Predicted determinants of nanobody binding to ribosomal protein bS20

The target is bS20, a protein of the small ribosomal subunit, from Acidobacteriota. The site lies on its helices, in an arginine-rich stretch from Val28 to Val41 and a less charged one from Glu49 to Val64.

Target sequence: MATIKGTKRQARKHHRQSLERRMRNKSVRTRVRRQMRAMRVAIADGNAEQVKALLPATLSVIDVGWRKGVLHRNTASRYKSRMAKQAQAVISGKEA

The binder is a 124-residue nanobody with this starting sequence: EVQLVESGGGLVRAGGSLRLSCAASLRTSSGRIIVFGWFRQDPGKEREFVAAISPDTDITSYPDSVKGRFTISKDNARNAVYLQMNNLKPEDTAVYYCAVLVDLDGSGGVRWYWGQGTQVTVSS

Backbone model:
């Protein structure tokens, strides 16, 4: 009787914590995806001033993804390097 | 759709200060503001980035020409952004535009919205 109740209570706590963690990770993933998409649009448009406006926040959101365990270290490093290189190419190509 | 209401421009002497304000309202419940920004434009020139802030992370960015003199801040509850401009120089004279980058979700895409601009004039 008591053992069954204790096991059920622990199972319910574990399930609730797993759902909460999954919701937080989905939110962080959505923010990373949204920010990177915004950055890619500005890069594709060749708009140097918009790229300048977005780059620091984009790099920061990628770092948050890594710190929260949503992105692997190598993936985050690759995303940041690629975004910074693409951003600089737009900025350098537009400045006279 | 997004509506932007700007205020705070004017005429000041070099060395003076101004504070610009901008409030944004979203017509769609699914839209998400990615970045608040300020840009400026002289007649006959391209619009120049001045300051940006991410509402989610408080990360700010500025070009070297205004760094240390201009400060962007936000009020997420009002969807508002402010630009404090100190130690103003004649070269800061321009029309200043409030801008927001919004992810409209789905087929609406990612889009910049702009205010009508406010004139800042710095006399020597």
């Amino acid at each position: 009787m008591a053992t069954i109740k204790g096991t059920k209570r622990q199972a319910r706590k574990h399930h609730r914590q797993s759902l909460e963690r999954r919701m937080r990770n989905k939110s962080v993933r959505t923010r990373v995806r949204r920010q990177m998409r915004a950055m890619r649009v500005a890069i594709a448009d060749g708009n140097a001033e918009q790229v300048k406006a977005l780059l620091p926040a984009t790099l920061s959101v990628i770092d948050v993804g890594w710190r929260k365990g949503v992105l692997h270290r190598n993936t985050a490093s690759r995303y940041k390097s690629r975004m910074a290189k693409q951003a600089q190419a737009v900025i350098s190509g537009k400045e006279a | 759709e997004v509506q932007l209401v700007e205020s705070g421009g004017g005429l000041v002497r070099a060395g003076g200060s101004l504070r610009l304000s901008c409030a944004a309202s979203l017509r769609t419940s699914s839209g998400r503001i990615i970045v608040f920004g300020w840009f400026r434009q002289d007649p006959g020139k391209e619009r120049e980035f001045v300051a940006a802030i991410s509402p989610d992370t408080d990360i700010t960015s500025y070009p070297d020409s205004v760094k240390g003199r201009f400060t962007i801040s936000k009020d997420n509850a009002r969807n508002a952004v402010y630009l404090q401009m100190n130690n103003l120089k004649p070269e800061d004279t321009a029309v200043y535009y409030c801008a927001v980058l919004v992810d409209l979700d789905g087929s609406g895409g990612v889009r910049w919205y702009w205010g009508q601009g406010t004139q800042v004039t710095v006399s020597s």

All structures, and all judgments of whether binding rises, falls or holds, come from computation rather than measurement. Each round mutates the template, meaning the best binder so far. Residues are numbered sequentially along each chain, not by an antibody scheme.

Round 1 tests Asp103→His + Trp112→Tyr in CDR3. Asp103 forms salt bridges with target Arg34 and Arg37, and Trp112 hydrogen-bonds to target Gln50. The pair is predicted to weaken the interaction greatly and is discarded. The variant cannot be placed reliably on the target. Losing a negative charge beside two arginines is a plausible cause, although the smaller ring at 112 may contribute.

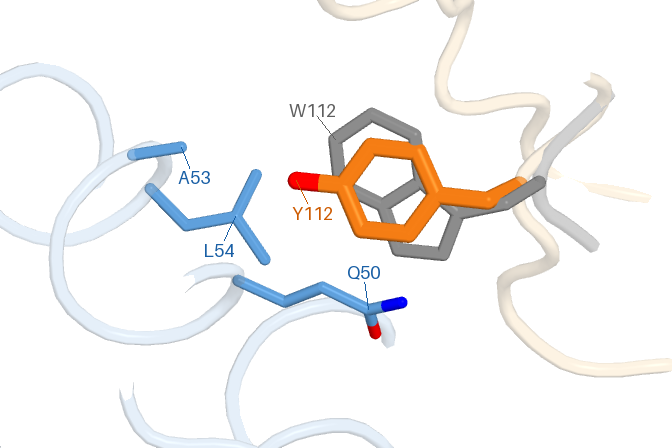
Trp112→Tyr laid onto the template's pose near target Gln50, Ala53 and Leu54, with the old side chain gray, the new one orange and target residues blue. Each close-up shows one of several predicted models, with close polar atoms joined by dashes; only those that persist from model to model count as bonds in the text.

Round 2 makes Ile34→Leu + Asp56→Asn. Ile34 in CDR1 rests against target Arg34, and Asp56 in CDR2 against target Arg31. Predicted association is disfavored relative to the template, which stays. Leu34 keeps its contact while Asn56 has no stable partner, suggesting that the neutral amide holds the arginine less well.

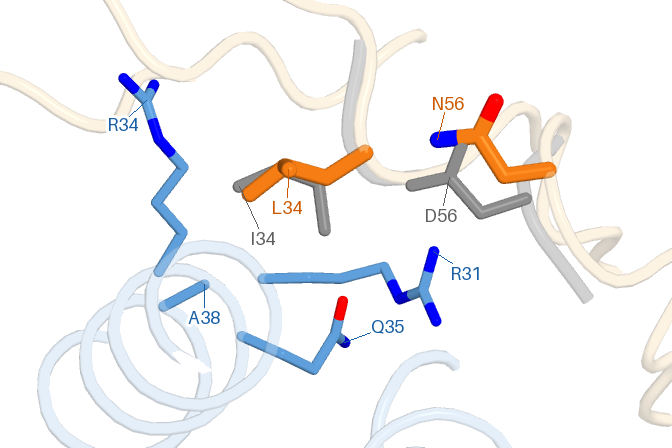
Ile34→Leu + Asp56→Asn with target Arg31, Arg34, Gln35 and Ala38.

Round 3 combines Ala52→Ser, at a CDR2 residue touching target Ala53, with Asp103→Leu, at the partner of the two arginines. This appears to impair modelled binding severely and is dropped. No dependable pose emerges. Leucine cannot form salt bridges, and serine brings a hydroxyl into a nonpolar contact, so either could be responsible.

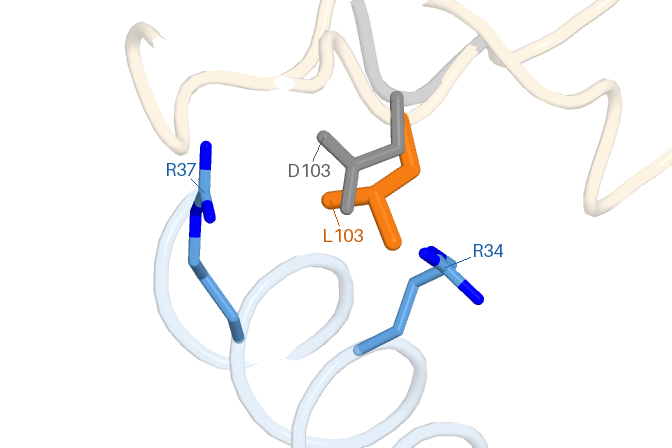
Asp103→Leu laid onto the template's pose, with target Arg34 and Arg37.

Round 4 tests Ile59→Val + Asp103→Glu. Ile59 in CDR2 covers target Pro56, Ala57 and Ser60, while Asp103 pairs with target Arg34 and Arg37. The result is a stronger predicted binder, which becomes the template. Val59 retains the proline and alanine contacts. Glu103 bridges to target Arg37 and still lies against Arg34, and binder Val110 gains target Val41. Keeping the charge on a longer side chain may let CDR3 settle better, but neither mutation is tested alone.

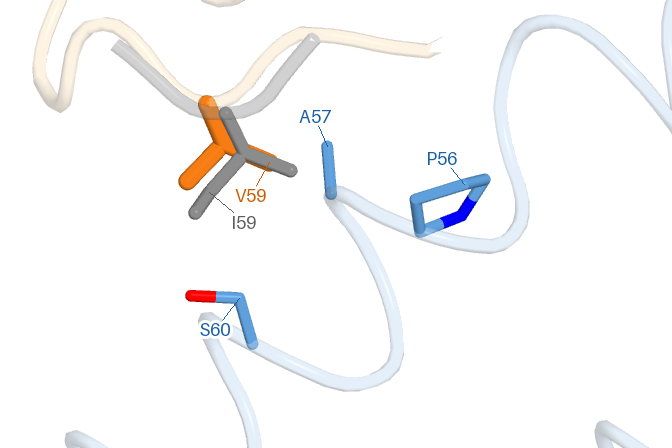
Ile59→Val with target Pro56, Ala57 and Ser60.

Round 5 makes Thr57→Gln + Ser61→Phe in CDR2. Thr57 has no lasting contact, whereas Ser61 hydrogen-bonds to the backbone of target Ala53 and touches target Pro56. Predicted affinity falls sharply, and the template is kept. The pose is uncertain, but phenylalanine cannot make that hydrogen bond and probably crowds the helix.

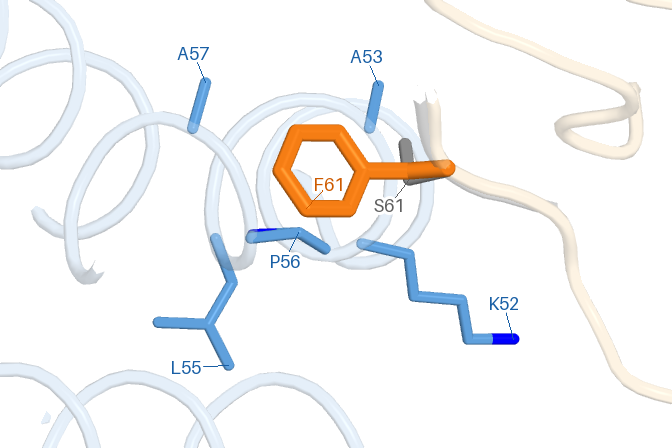
Ser61→Phe laid onto the template's pose, with target Lys52, Ala53, Pro56 and Ala57.

Round 6 pairs Ser61→Arg with Glu103→Met, replacing the same serine and the salt-bridge partner of target Arg37. Set against the template, the variant's computed binding is far inferior, and it is rejected. No trustworthy complex is obtained. Both mutations make the binder more positive toward a basic target, and arginine may also be too large for position 61.

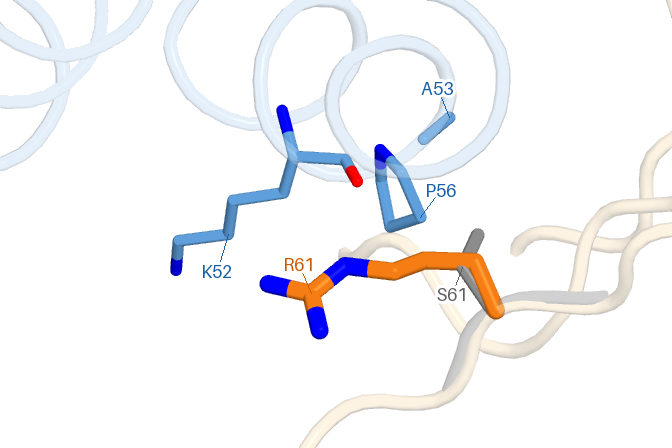
Ser61→Arg laid onto the template's pose, with target Lys52, Ala53 and Pro56.

Round 7 tests Gly106→Asp + Val110→Trp in CDR3. Gly106 grazes target Arg37, and Val110 sits against target Ala38 and Val41. The pair is predicted to weaken the interaction markedly and is not kept. With the pose unresolved, one can only infer that tryptophan overfills the valine's space or that the loop needs its flexible glycine.

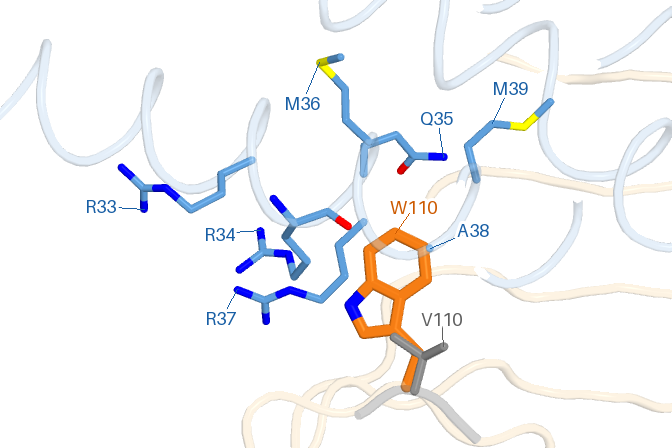
Val110→Trp laid onto the template's pose, with target residues Arg33 through Met39.

Round 8 makes Asp56→Trp + Trp112→Leu. Asp56 touches target Arg31, and Trp112 both contacts and hydrogen-bonds to target Gln50. Modelled association is strongly disfavored, so the template stands. Trp56 reaches target Val28, Arg31, Val61 and Val64, but Leu112 loses the hydrogen bond and the binder shifts. Binder Arg32 and Ile34 leave target Arg34, and framework Phe49 loses its backbone hydrogen bond to target Glu49. The new contacts apparently cannot offset these losses.

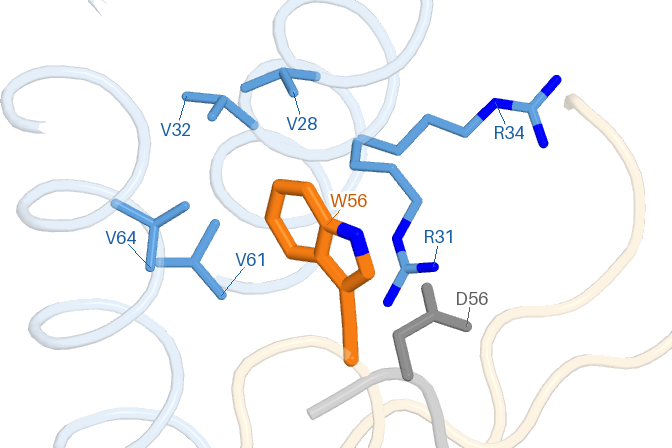
Asp56→Trp with target Val28, Arg31, Val61 and Val64.

Round 9 combines Ser54→Asn in CDR2 with Gly108→Tyr in CDR3. Ser54 brushes target Ala57, and Gly108 has no regular partner. This appears to impair predicted binding heavily and is set aside. The variant has no reliable placement, and such sparse original contacts do not explain why.

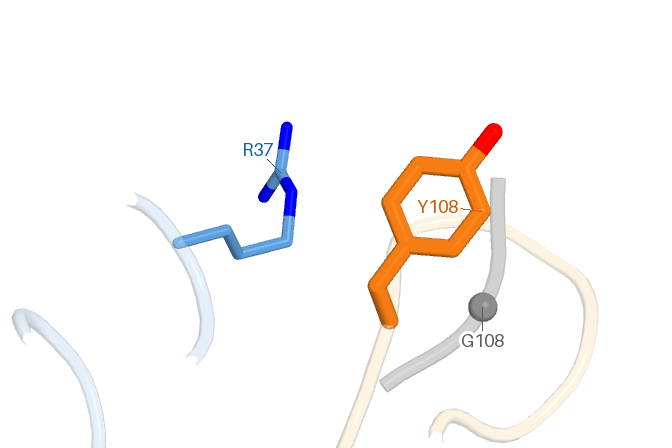
Gly108→Tyr with target Arg37.

Round 10 tests Asp56→Pro + Ser61→Ile, at the residues meeting target Arg31 and target Ala53 and Pro56, respectively. The result is a much weaker predicted binder, and the template remains. The pose is again in doubt. Proline may distort CDR2, and isoleucine, like phenylalanine and arginine before it, may be too bulky at 61.

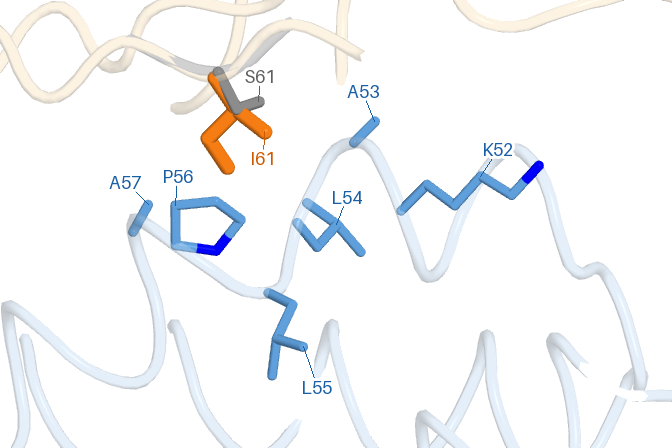
Ser61→Ile laid onto the template's pose, with target residues Lys52 through Ala57.

Round 11 makes Ile34→Lys + Ser54→Ile, where the old residues touch target Arg34 and, lightly, target Ala57. Computed affinity drops steeply, and neither mutation is retained. No convincing pose is found. Lysine would put a positive charge beside an arginine, while isoleucine, like asparagine earlier, may need more room than position 54 offers.

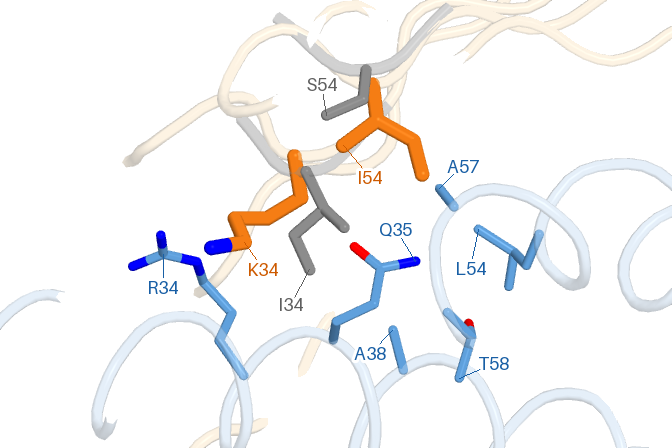
Ile34→Lys + Ser54→Ile laid onto the template's pose, with target Arg34, Gln35, Ala38, Leu54 and Ala57.

Round 12 tests Ile34→Trp + Val59→Phe. Ile34 lies against target Arg34, and Val59 against target Pro56 and Ala57. Predicted binding proves far inferior to that of the template, which is kept. The complex cannot be modelled with confidence, perhaps because one or both rings obstruct a close approach to the helices.

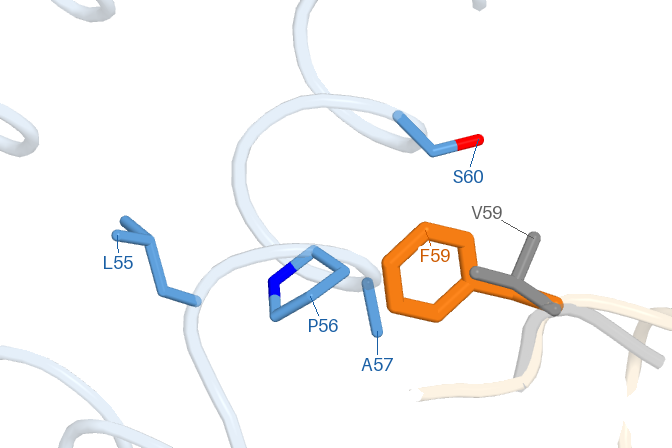
Val59→Phe laid onto the template's pose, with target Leu55, Pro56, Ala57 and Ser60.

Round 13 makes Arg32→Val + Leu101→Val. Arg32 in CDR1 touches target Arg34, bringing like charges together, and Leu101 in CDR3 contacts target Leu54. The pair is predicted to strengthen the interaction and enters the template. Val32 keeps the arginine contact, while Val101 only skims target Ala38 and Leu54. Binder Ile34, Phe39 and Val110 gain target Gln35, Gln50 and Arg37, respectively. Relief of repulsion is the likeliest reason, though the smaller residue at 101 may also help.

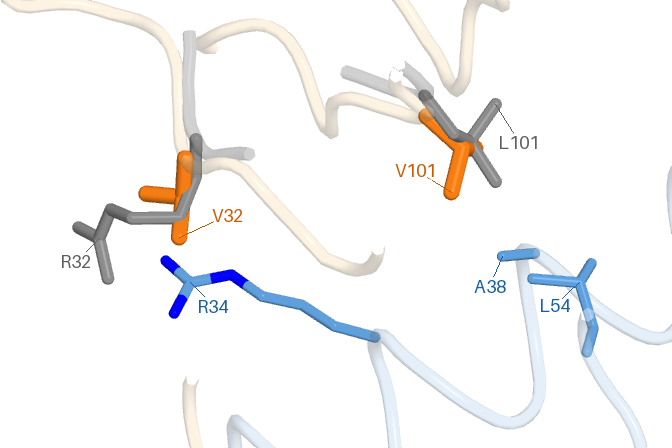
Arg32→Val + Leu101→Val with target Arg34, Ala38 and Leu54.

Round 14 tests Asp56→Tyr + Leu104→Ala. Asp56 touches target Arg31, and Leu104 in CDR3 has no consistent contact. Modelled association is favored over the template, and both mutations are carried forward. Tyr56 spans target Arg31, Val61 and Val64, and Ala104 lightly meets target Arg34 and Arg37. Binder Val32 and Ile33 now engage target Arg31, the latter through a backbone hydrogen bond, although a few contacts elsewhere lapse. The ring probably helps by covering a hydrophobic patch. Tryptophan reached that patch too, so its poorer outcome may reflect its greater size or the accompanying loss of Trp112.

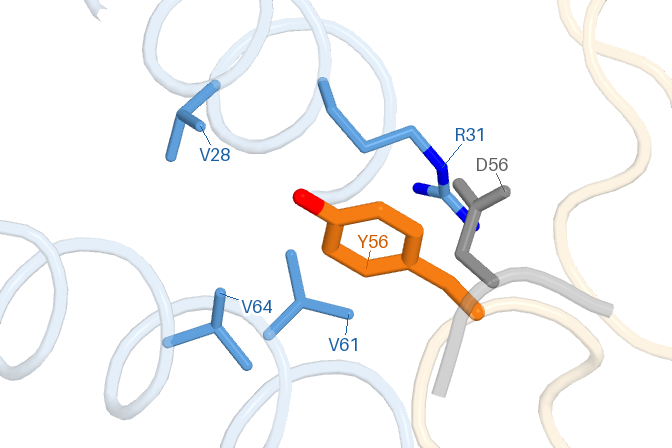
Asp56→Tyr with target Val28, Arg31, Val61 and Val64.

Round 15 makes Thr57→Gly + Gly109→Thr. Thr57 now hydrogen-bonds to target Ser60 and touches target Val61, while Gly109 in CDR3 grazes target Arg37. This appears to impair computed binding and is not adopted. Neither new residue holds a contact, and losing the threonine's hydrogen bond is a reasonable explanation.

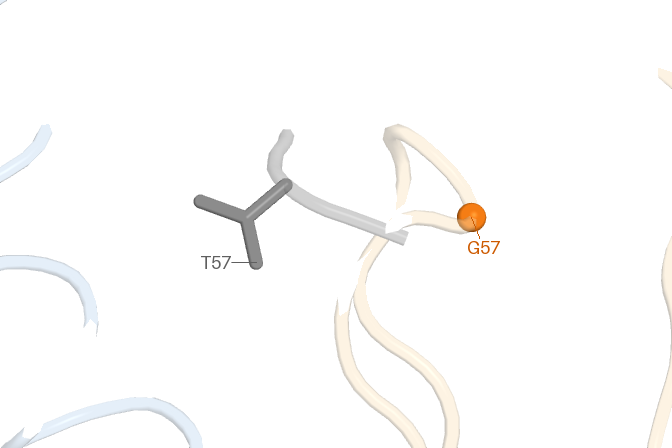
Thr57→Gly with the template laid onto the new pose, and no target residue near enough to draw.

Round 16 tests Glu103→Asp + Asp105→Tyr in CDR3. Glu103 forms salt bridges with target Arg34 and Arg37 and a backbone hydrogen bond with the former, and Asp105 pairs with target Arg33. The result is a roughly equal predicted binder, so the template is unchanged. Asp103 keeps both salt bridges without the hydrogen bond. Tyr105 trades its predecessor's salt bridge for contact with target Arg34, which binder Val32 no longer touches. Either acid seems to serve at 103.

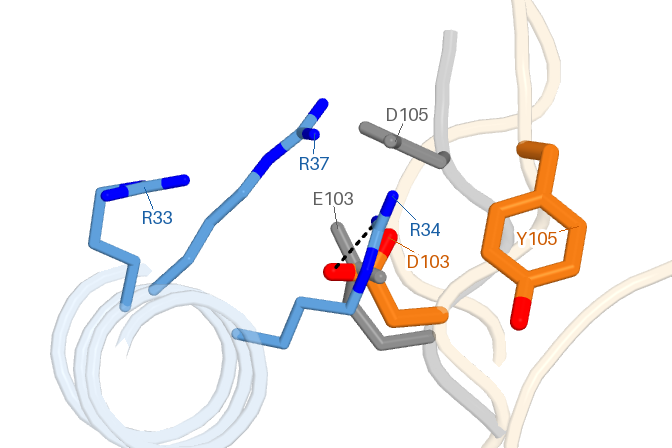
Glu103→Asp + Asp105→Tyr with target Arg33, Arg34 and Arg37.

The best design overall is that of round 14, carrying Arg32→Val + Asp56→Tyr + Ile59→Val + Leu101→Val + Asp103→Glu + Leu104→Ala. It has a confidently modelled interface and is predicted to bind far better than the starting nanobody.

Final sequence: EVQLVESGGGLVRAGGSLRLSCAASLRTSSGVIIVFGWFRQDPGKEREFVAAISPYTDVTSYPDSVKGRFTISKDNARNAVYLQMNNLKPEDTAVYYCAVVVEADGSGGVRWYWGQGTQVTVSS

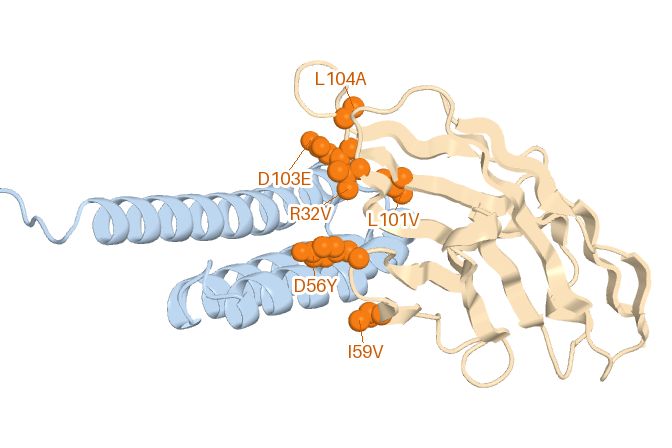
The final complex, with the target pale blue, the binder pale orange and side chains that differ from the start as orange spheres.

Because mutations come in pairs, preferences at single positions remain inferences. Facing the target's arginines, the predictions favor an acid at binder position 103 for Arg34 and Arg37, and uncharged aliphatic residues at 32 and 34. The charge at 105 seems more dispensable. They favor binder Tyr56 across target Arg31, Val61 and Val64, and the hydrogen bonds from binder Thr57 to target Ser60 and from binder Trp112 to target Gln50. Framework Phe39 and Phe49, never varied, cover target Glu49 and Ala53. Where the binder lies close to the helices, the predictions favor small side chains: alanine at 52, serine at 54 and 61, and valine at 59, 101 and 110. They disfavor added bulk at 54, 59, 61 and 110, positive charge near the arginines, and loss of the acid at 103.